Side-chain swaps in a nanobody against a STAS domain-containing protein

The starting design is a 117-residue nanobody (VHH) that sits with all three CDR loops against its target, a STAS domain-containing protein. All structures and outcomes here are computed rather than measured, so real binding may differ.

Target sequence: MEFKTVVDSGCATVHLDGRLAYGVYPDFRAATLAALEHPAATRIQLDMSGVTFLDSSVLGMILYFNQKARAAHKELAIVRPSAQVAEVLKIVNFSKLVPILP

Starting binder: QVQLQESGGGLVQPGGSLRLSCAASGFLSEYEFLRWYRQAPGEEREFVAFILSGIGLTNYADSVKGRFTISRDNGKNTLYLQMNSLKPEDTAVYFCVASKLLGSASWGQGTQVTVSS

Structure prediction before any mutation:
């Protein structure tokens, strides 16, 4: 399933959904590259409201993408994680690396 | 179901070092979120350190940062905690913990570390 990237008001939102594991990397890369290269966007949000599962490979993908966003002078955040996903992000202290917003 | 067994605890003087080991009876590689916790008498269990296997992300409680190092040996199915510059405040039972990011955790039985002159 391809992930959708929507740009509005200077913010590129990448809508992630379902079970996120290593196999999603081609779709993740395509959607995040679209956000990274969009000339109208200075902020990027990974919308996780539809995400039901993630593993450490996806956290690694996000960290790599954050490095690319910072190099392009674009700010990355994770938004709307479910309660279960938010708890995992809290336990690993992921907010020190990528901002997490409700 | 992985079974975890800690070893390497003992009595050590302040400033000393210990290396804790956590041996697994299953495939530790199946568990991406590996942690050490500790519990002093009358206290709640306290986070010490984690390693996210695969991506190598580590983190430490502020009280042990710079003194403790978490690591794993992929070939030996073992998680380690190297503890240097030990203080009386580090006295506790130390537990290793293994889980997936979203899943139930398996806990070891614990090993006693006592830092006393």
């Amino acid at each position: 399933m391809e992930f959708k990237t929507v740009v509005d008001s200077g913010c590129a939102t990448v809508h992630l959904d379902g079970r996120l594991a290593y196999g999603v990397y081609p779709d993740f890369r395509a959607a995040t590259l679209a956000a990274l290269e969009h000339p109208a966007a200075t902020r990027i949000q990974l919308d996780m409201s539809g995400v039901t599962f993630l593993d450490s490979s996806v956290l690694g993908m996000i960290l790599y993408f954050n490095q690319k966003a910072r190099a392009a002078h674009k700010e990355l955040a994770i938004v709307r994680p479910s309660a279960q996903v938010a708890e995992v992000l809290k336990i690993v202290n992921f907010s020190k690396l990528v901002p997490i917003l409700p | 179901q992985v079974q975890l067994q800690e070893s390497g605890g003992g009595l050590v003087q302040p400033g000393g070092s210990l290396r804790l080991s956590c041996a697994a009876s299953g495939f530790l590689s199946e568990y991406e979120f590996l942690r050490w916790y500790r519990q002093a008498p009358g206290e709640e269990r306290e986070f010490v350190a984690f390693i996210l296997s695969g991506i190598g992300l580590t983190n430490y409680a502020d009280s042990v940062k710079g003194r403790f190092t978490i690591s794993r040996d992929n070939g030996k199915n073992t998680l380690y905690l190297q503890m240097n510059s030990l203080k009386p405040e580090d006295t506790a039972v130390y537990f290793c913990v293994a889980s997936k990011l979203l899943g139930s955790a398996s806990w070891g039985q614990g090993t006693q570390v006592t830092v006393s002159s």

Numbering runs sequentially along each chain, not by an antibody scheme, and residues are the binder's unless marked as the target's. In CDR1, E32 hydrogen-bonds to the backbone of target S56, and F33 rests on target I91 and V92. In CDR2, F50 and L52 meet target V92, I55 meets target L59 and G60, and L57 reaches target L97. In CDR3, L101 lies against target D55, S56 and V88, and L102 against target Q84 and V88.

Could L102M weaken the starting design's interaction with the target?

Prediction: Unlikely; it should strengthen it greatly. Methionine keeps target Q84 and V88 and adds target F53 and L54, while L101 leaves target S56. A longer, unbranched chain probably reaches further across this largely nonpolar patch. This mutant becomes the current lead.

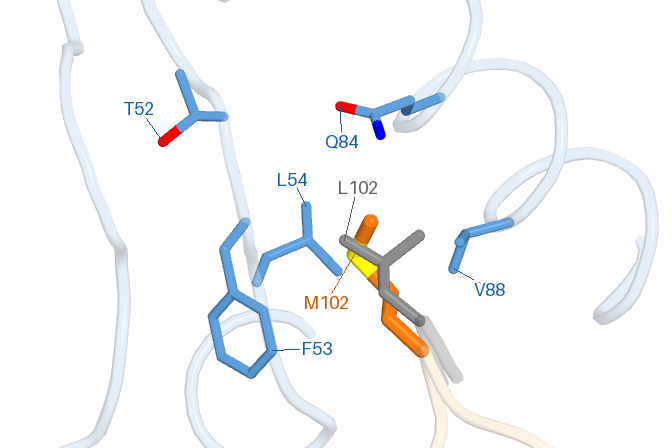
L102M beside target F53, L54, Q84 and V88, with the old side chain gray, the new one orange and target residues blue. Here and below, any dashes link polar atoms that lie close in one sampled model; the text counts only contacts that most of the models share.

Does the mutant with E32D, F50I and L101G retain, exceed or fall short of the current lead's binding?

Prediction: It far exceeds it. D32 keeps the bond to the backbone of target S56 and adds one to its side chain, despite the like charge of nearby target D55. I50 covers target I91 as well as V92. G101 gives up leucine's packing and only grazes target F53, L54 and D55, while F33 shifts from target I91 and V92 to D55, S56 and V88. Smaller side chains may let the loops settle closer, though no swap can take sole credit. All three join M102 in the current lead.

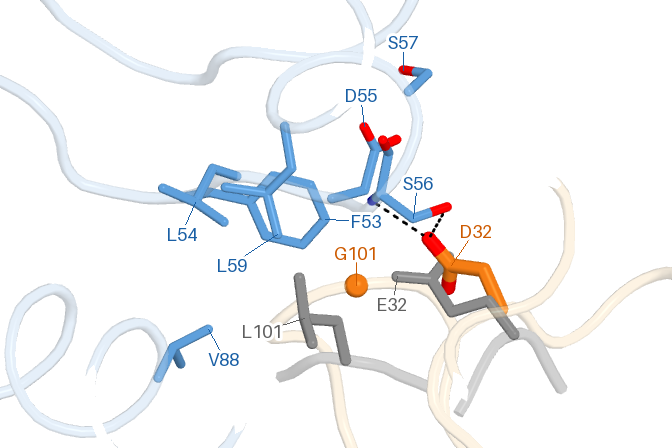
L101G and E32D with target F53, L54, D55 and S56.

How does K100R rate as a change to binding?

Prediction: Neutral, most likely. Either residue only brushes target F53, so trading one long, positive chain for another here plausibly matters little. The current lead keeps K100.

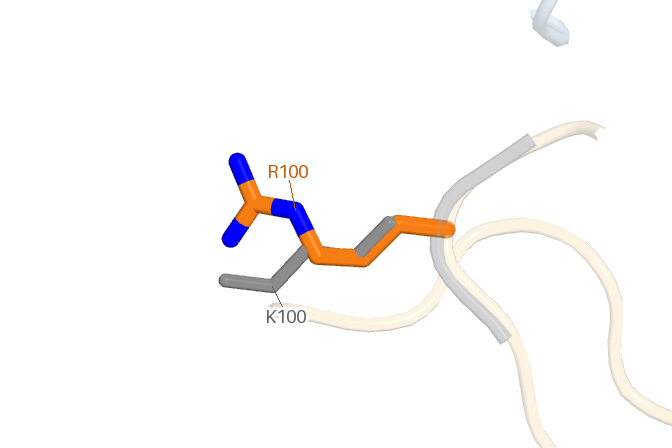
K100R, with no target residue close enough to draw.

What happens to binding when the current lead carries D32N, L52F and N59Q?

Prediction: It probably deteriorates sharply, and the swaps are dropped. No reliable pose emerges, so the new contacts are unknown. In the current lead, D32 bonds to target S56, L52 touches target V92, and N59 in CDR2 hydrogen-bonds to the backbone of target I91. Any of these could be disturbed.

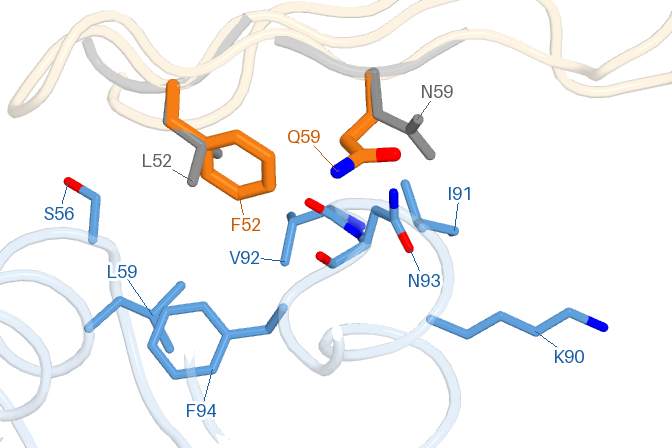
N59Q and L52F overlaid on the lead's pose, near target I91, V92 and N93.

Does the G101S mutant lose affinity for the target?

Prediction: Yes, a great deal, so G101 stays. The mutant cannot be placed with confidence. Glycine may permit a backbone shape or close approach that serine hinders. Size alone is an incomplete explanation, since leucine fits here in the starting design.

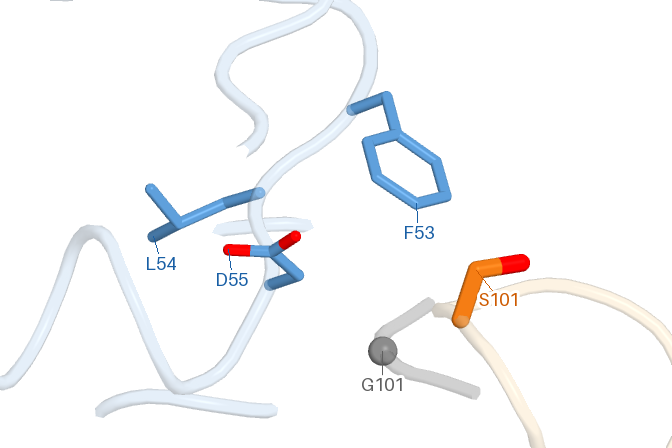
G101S beside target F53, L54 and D55.

Could D32L, L57M and G103Y together weaken the interaction?

Prediction: Yes, likely by a wide margin, and the current lead stands. The pose is uncertain, but leucine cannot make aspartate's hydrogen bonds to target S56. The other swaps may upset L57's fit against target F94 and L97, or crowd the spot where G103 skims target F53.

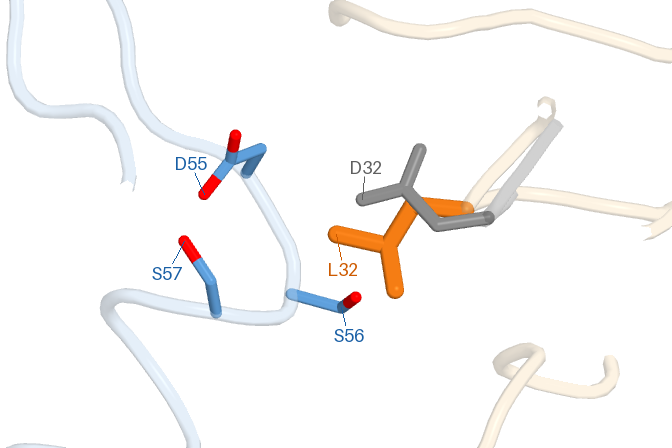
D32L overlaid on the lead's pose, near target D55, S56 and S57.

With D32E, L52I and K100R, does the binder match, exceed or trail the current lead?

Prediction: It trails far behind and is set aside. E32 bonds to the side chain of target S56 but not its backbone, and I52 only grazes target S56 and V92. L57 loses target L97, and N59 loses packing against target I91 and N93. New contacts of R100, L57 and M102, with target F53, V92 and L59 respectively, apparently cannot compensate.

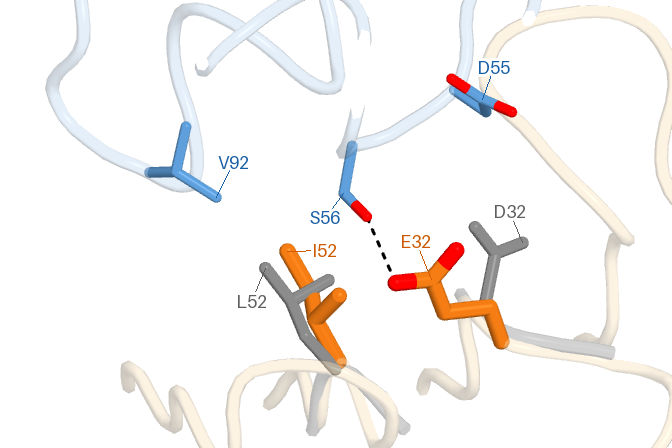
D32E and L52I near target D55, S56 and V92, with the old binder overlaid on the new pose.

How do D32T, I55D and M102G rate together?

Prediction: Very harmful, most likely, so none is kept. There is no dependable pose to inspect. However, glycine removes the methionine side chain that spans target F53, L54, Q84, V85 and V88 in the current lead. I55D also brings charge near target L59, and threonine may miss aspartate's bonds to target S56.

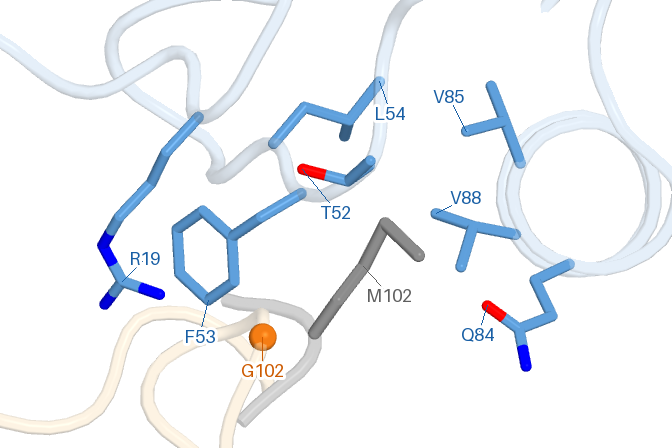
M102G overlaid on the lead's pose, near target F53, L54, Q84, V85 and V88.

What happens to binding with D32Q alone?

Prediction: It probably falls steeply, and D32 stays. Glutamine removes the like-charge pairing with target D55 and hydrogen-bonds to it instead, but loses the bonds to target S56. N59 also loses packing against target I91. Anchoring to target S56 seems to matter more than relieving the repulsion.

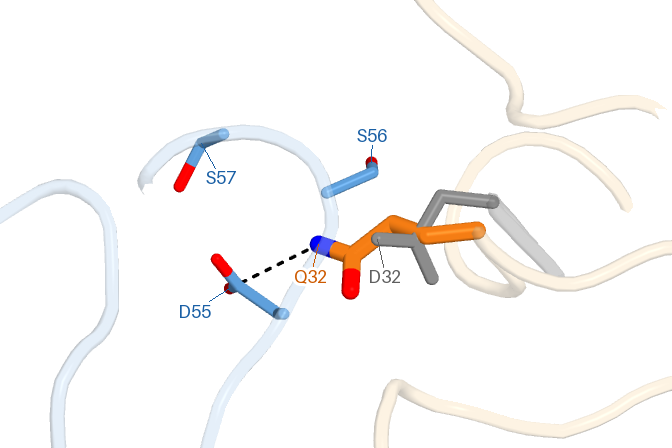
D32Q beside target D55, S56 and S57.

Does the M102L mutant lose affinity?

Prediction: Yes, heavily, so M102 stays. Leucine preserves the current lead's backbone-to-backbone hydrogen bond with target L54 and still meets target F53, V85 and V88, but no longer nestles against target L54 or Q84. This again suggests that methionine's reach suits the patch.

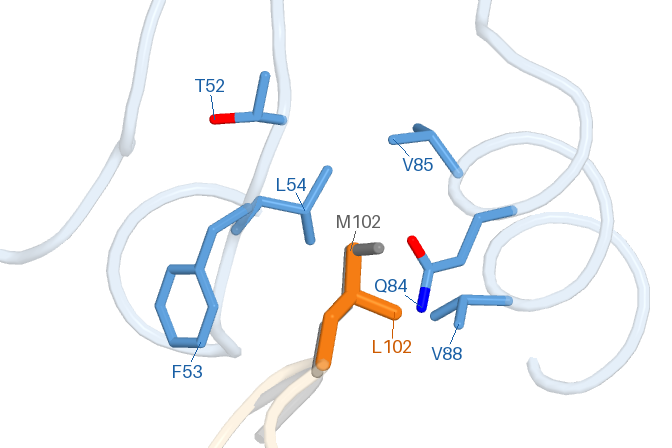
M102L among target F53, L54, Q84, V85 and V88.

Could L52F alone weaken the interaction?

Prediction: Yes, it likely weakens it severely, and L52 is retained. Leucine rests on target V92, whereas the mutant has no trustworthy pose. Both residues are nonpolar, so the rigid ring may simply be too bulky.

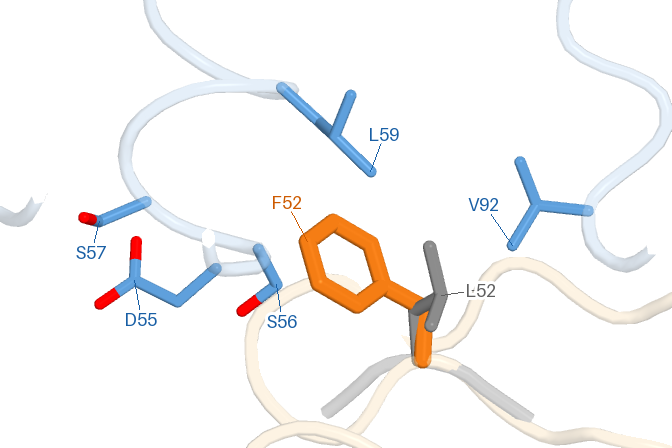
L52F overlaid on the lead's pose, near target S56, L59 and V92.

Does the N59Q mutant retain, exceed or fall short of the current lead's binding?

Prediction: It falls far short, so N59 stays. Glutamine still touches target V92 and N93 but loses both the packing against target I91 and the hydrogen bond to its backbone. The extra methylene probably carries the amide out of position.

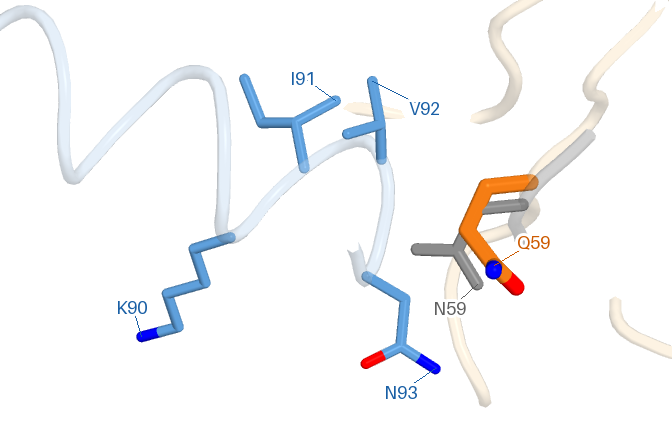
N59Q beside target I91, V92 and N93.

How does the combination of G101L, M102F and A105T rate?

Prediction: Strongly harmful, most likely, and it is discarded. The binder's placement becomes uncertain. Leucine and a stiff ring may crowd CDR3 against target F53 and L54, where glycine and flexible methionine fit. A105 has no stable target contact, so contacts say little about that swap.

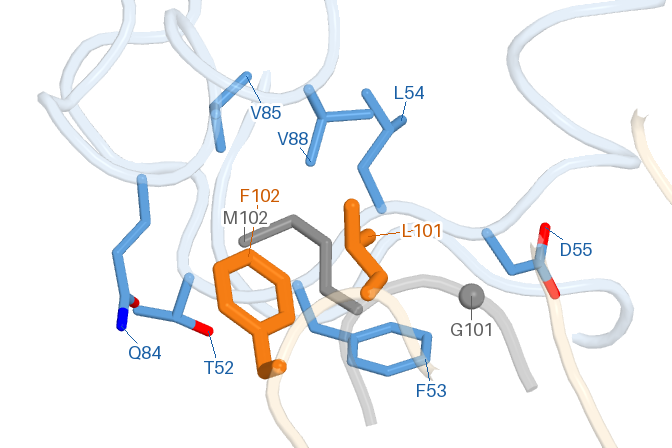
M102F and G101L with target F53, L54, D55 and V88.

What happens to binding with S53N, I55V and L57K?

Prediction: It probably worsens greatly, leaving the current lead unchanged. No convincing pose is found. Before the swaps, S53 has no lasting contact and I55 only light ones, while L57 lies against target F94 and L97. Lysine's charge on that nonpolar surface is a plausible cause, though not an isolated one.

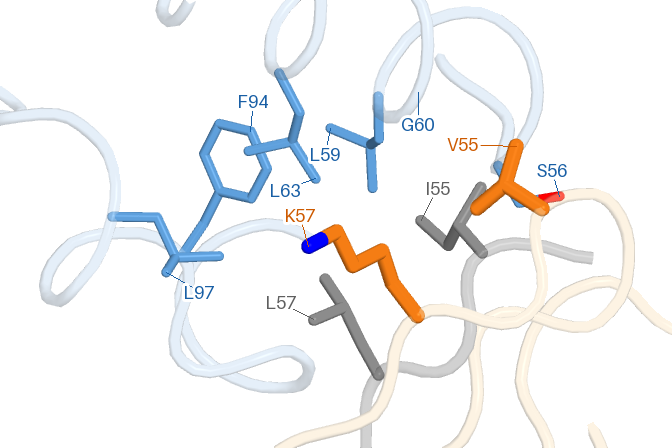
L57K and I55V with target L59, G60, F94 and L97.

Does the mutant with F33T, L57P and K100Y lose affinity?

Prediction: Yes, by a large margin, and it is not kept. Without a reliable pose, the reasons are tentative. Threonine removes the ring lying on target D55, S56 and V88, and proline may bend CDR2 away from target F94 and L97. Tyrosine adds bulk near target F53.

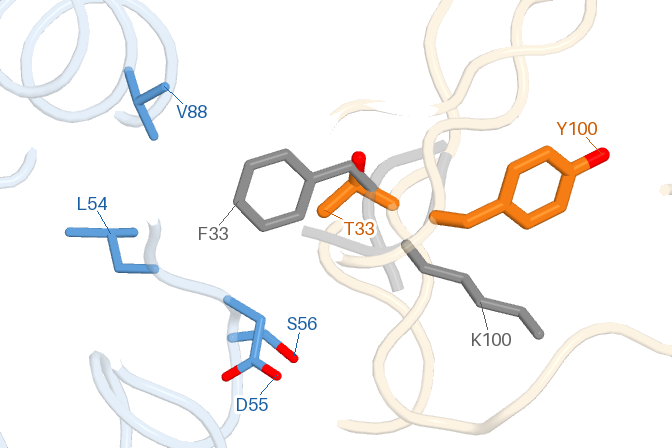
F33T and K100Y overlaid on the lead's pose, near target D55, S56 and V88.

Could F33L, S53T and G101L weaken the interaction?

Prediction: Yes, probably drastically, so the current lead holds. L33 merely brushes target V92, T53 makes no steady contact, and both I50 and framework residue F47 lose target I91. L101 gains packing against target L54, D55, L59 and V88, but this apparently cannot offset the losses.

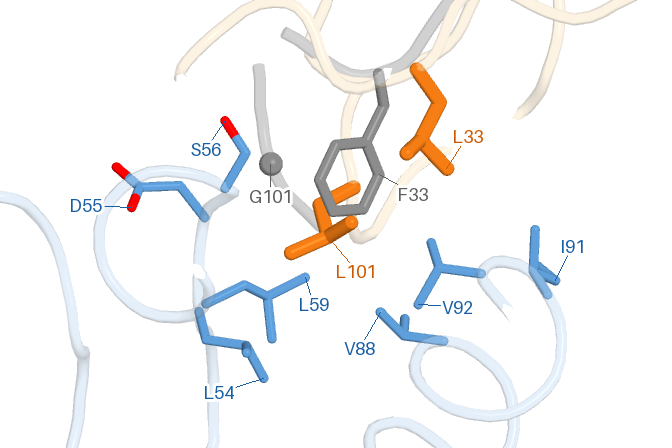
G101L and F33L with target L54, D55, V88, I91 and V92.

With F33L, I50D and N59I, does the binder match, exceed or trail the current lead?

Prediction: It trails badly and is dropped. The pose is unresolved. Aspartate would put charge against nonpolar target I91 and V92, isoleucine lacks the amide that bonds to the backbone of target I91, and leucine offers less surface than F33.

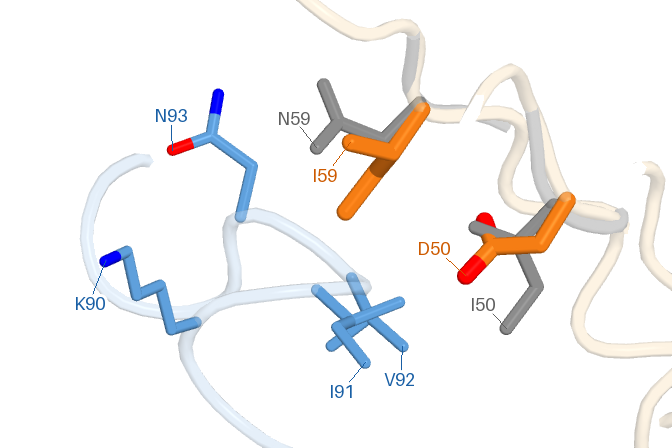
N59I and I50D overlaid on the lead's pose, near target I91, V92 and N93.

The best design overall carries E32D, F50I, L101G and L102M. It has a confidently modelled interface and is predicted to bind far better than the start.

Final binder: QVQLQESGGGLVQPGGSLRLSCAASGFLSEYDFLRWYRQAPGEEREFVAIILSGIGLTNYADSVKGRFTISRDNGKNTLYLQMNSLKPEDTAVYFCVASKGMGSASWGQGTQVTVSS

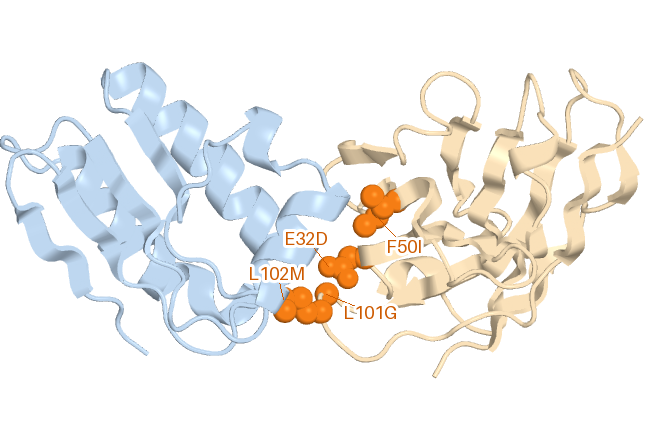
The final complex, with the target pale blue, the binder pale orange and side chains that differ from the start as orange spheres.

Against this target, the predictions favor well-fitted nonpolar contacts held in place by short polar side chains. Position 102 prefers flexible methionine across target F53, L54, Q84, V85 and V88, with glycine beside it at 101. Nonpolar F47, I50 and L52 cover target I91 and V92, L57 meets target F94 and L97, and the F33 ring lies over target D55, S56 and V88. The favored polar anchors are aspartate at 32 for target S56 and asparagine at 59 for the backbone of target I91.

Single swaps argue against glutamine at either anchor, phenylalanine at 52, serine at 101 and leucine at 102. Combined swaps suggest, less certainly, avoiding charge at 50 and 57 and smaller side chains at 33.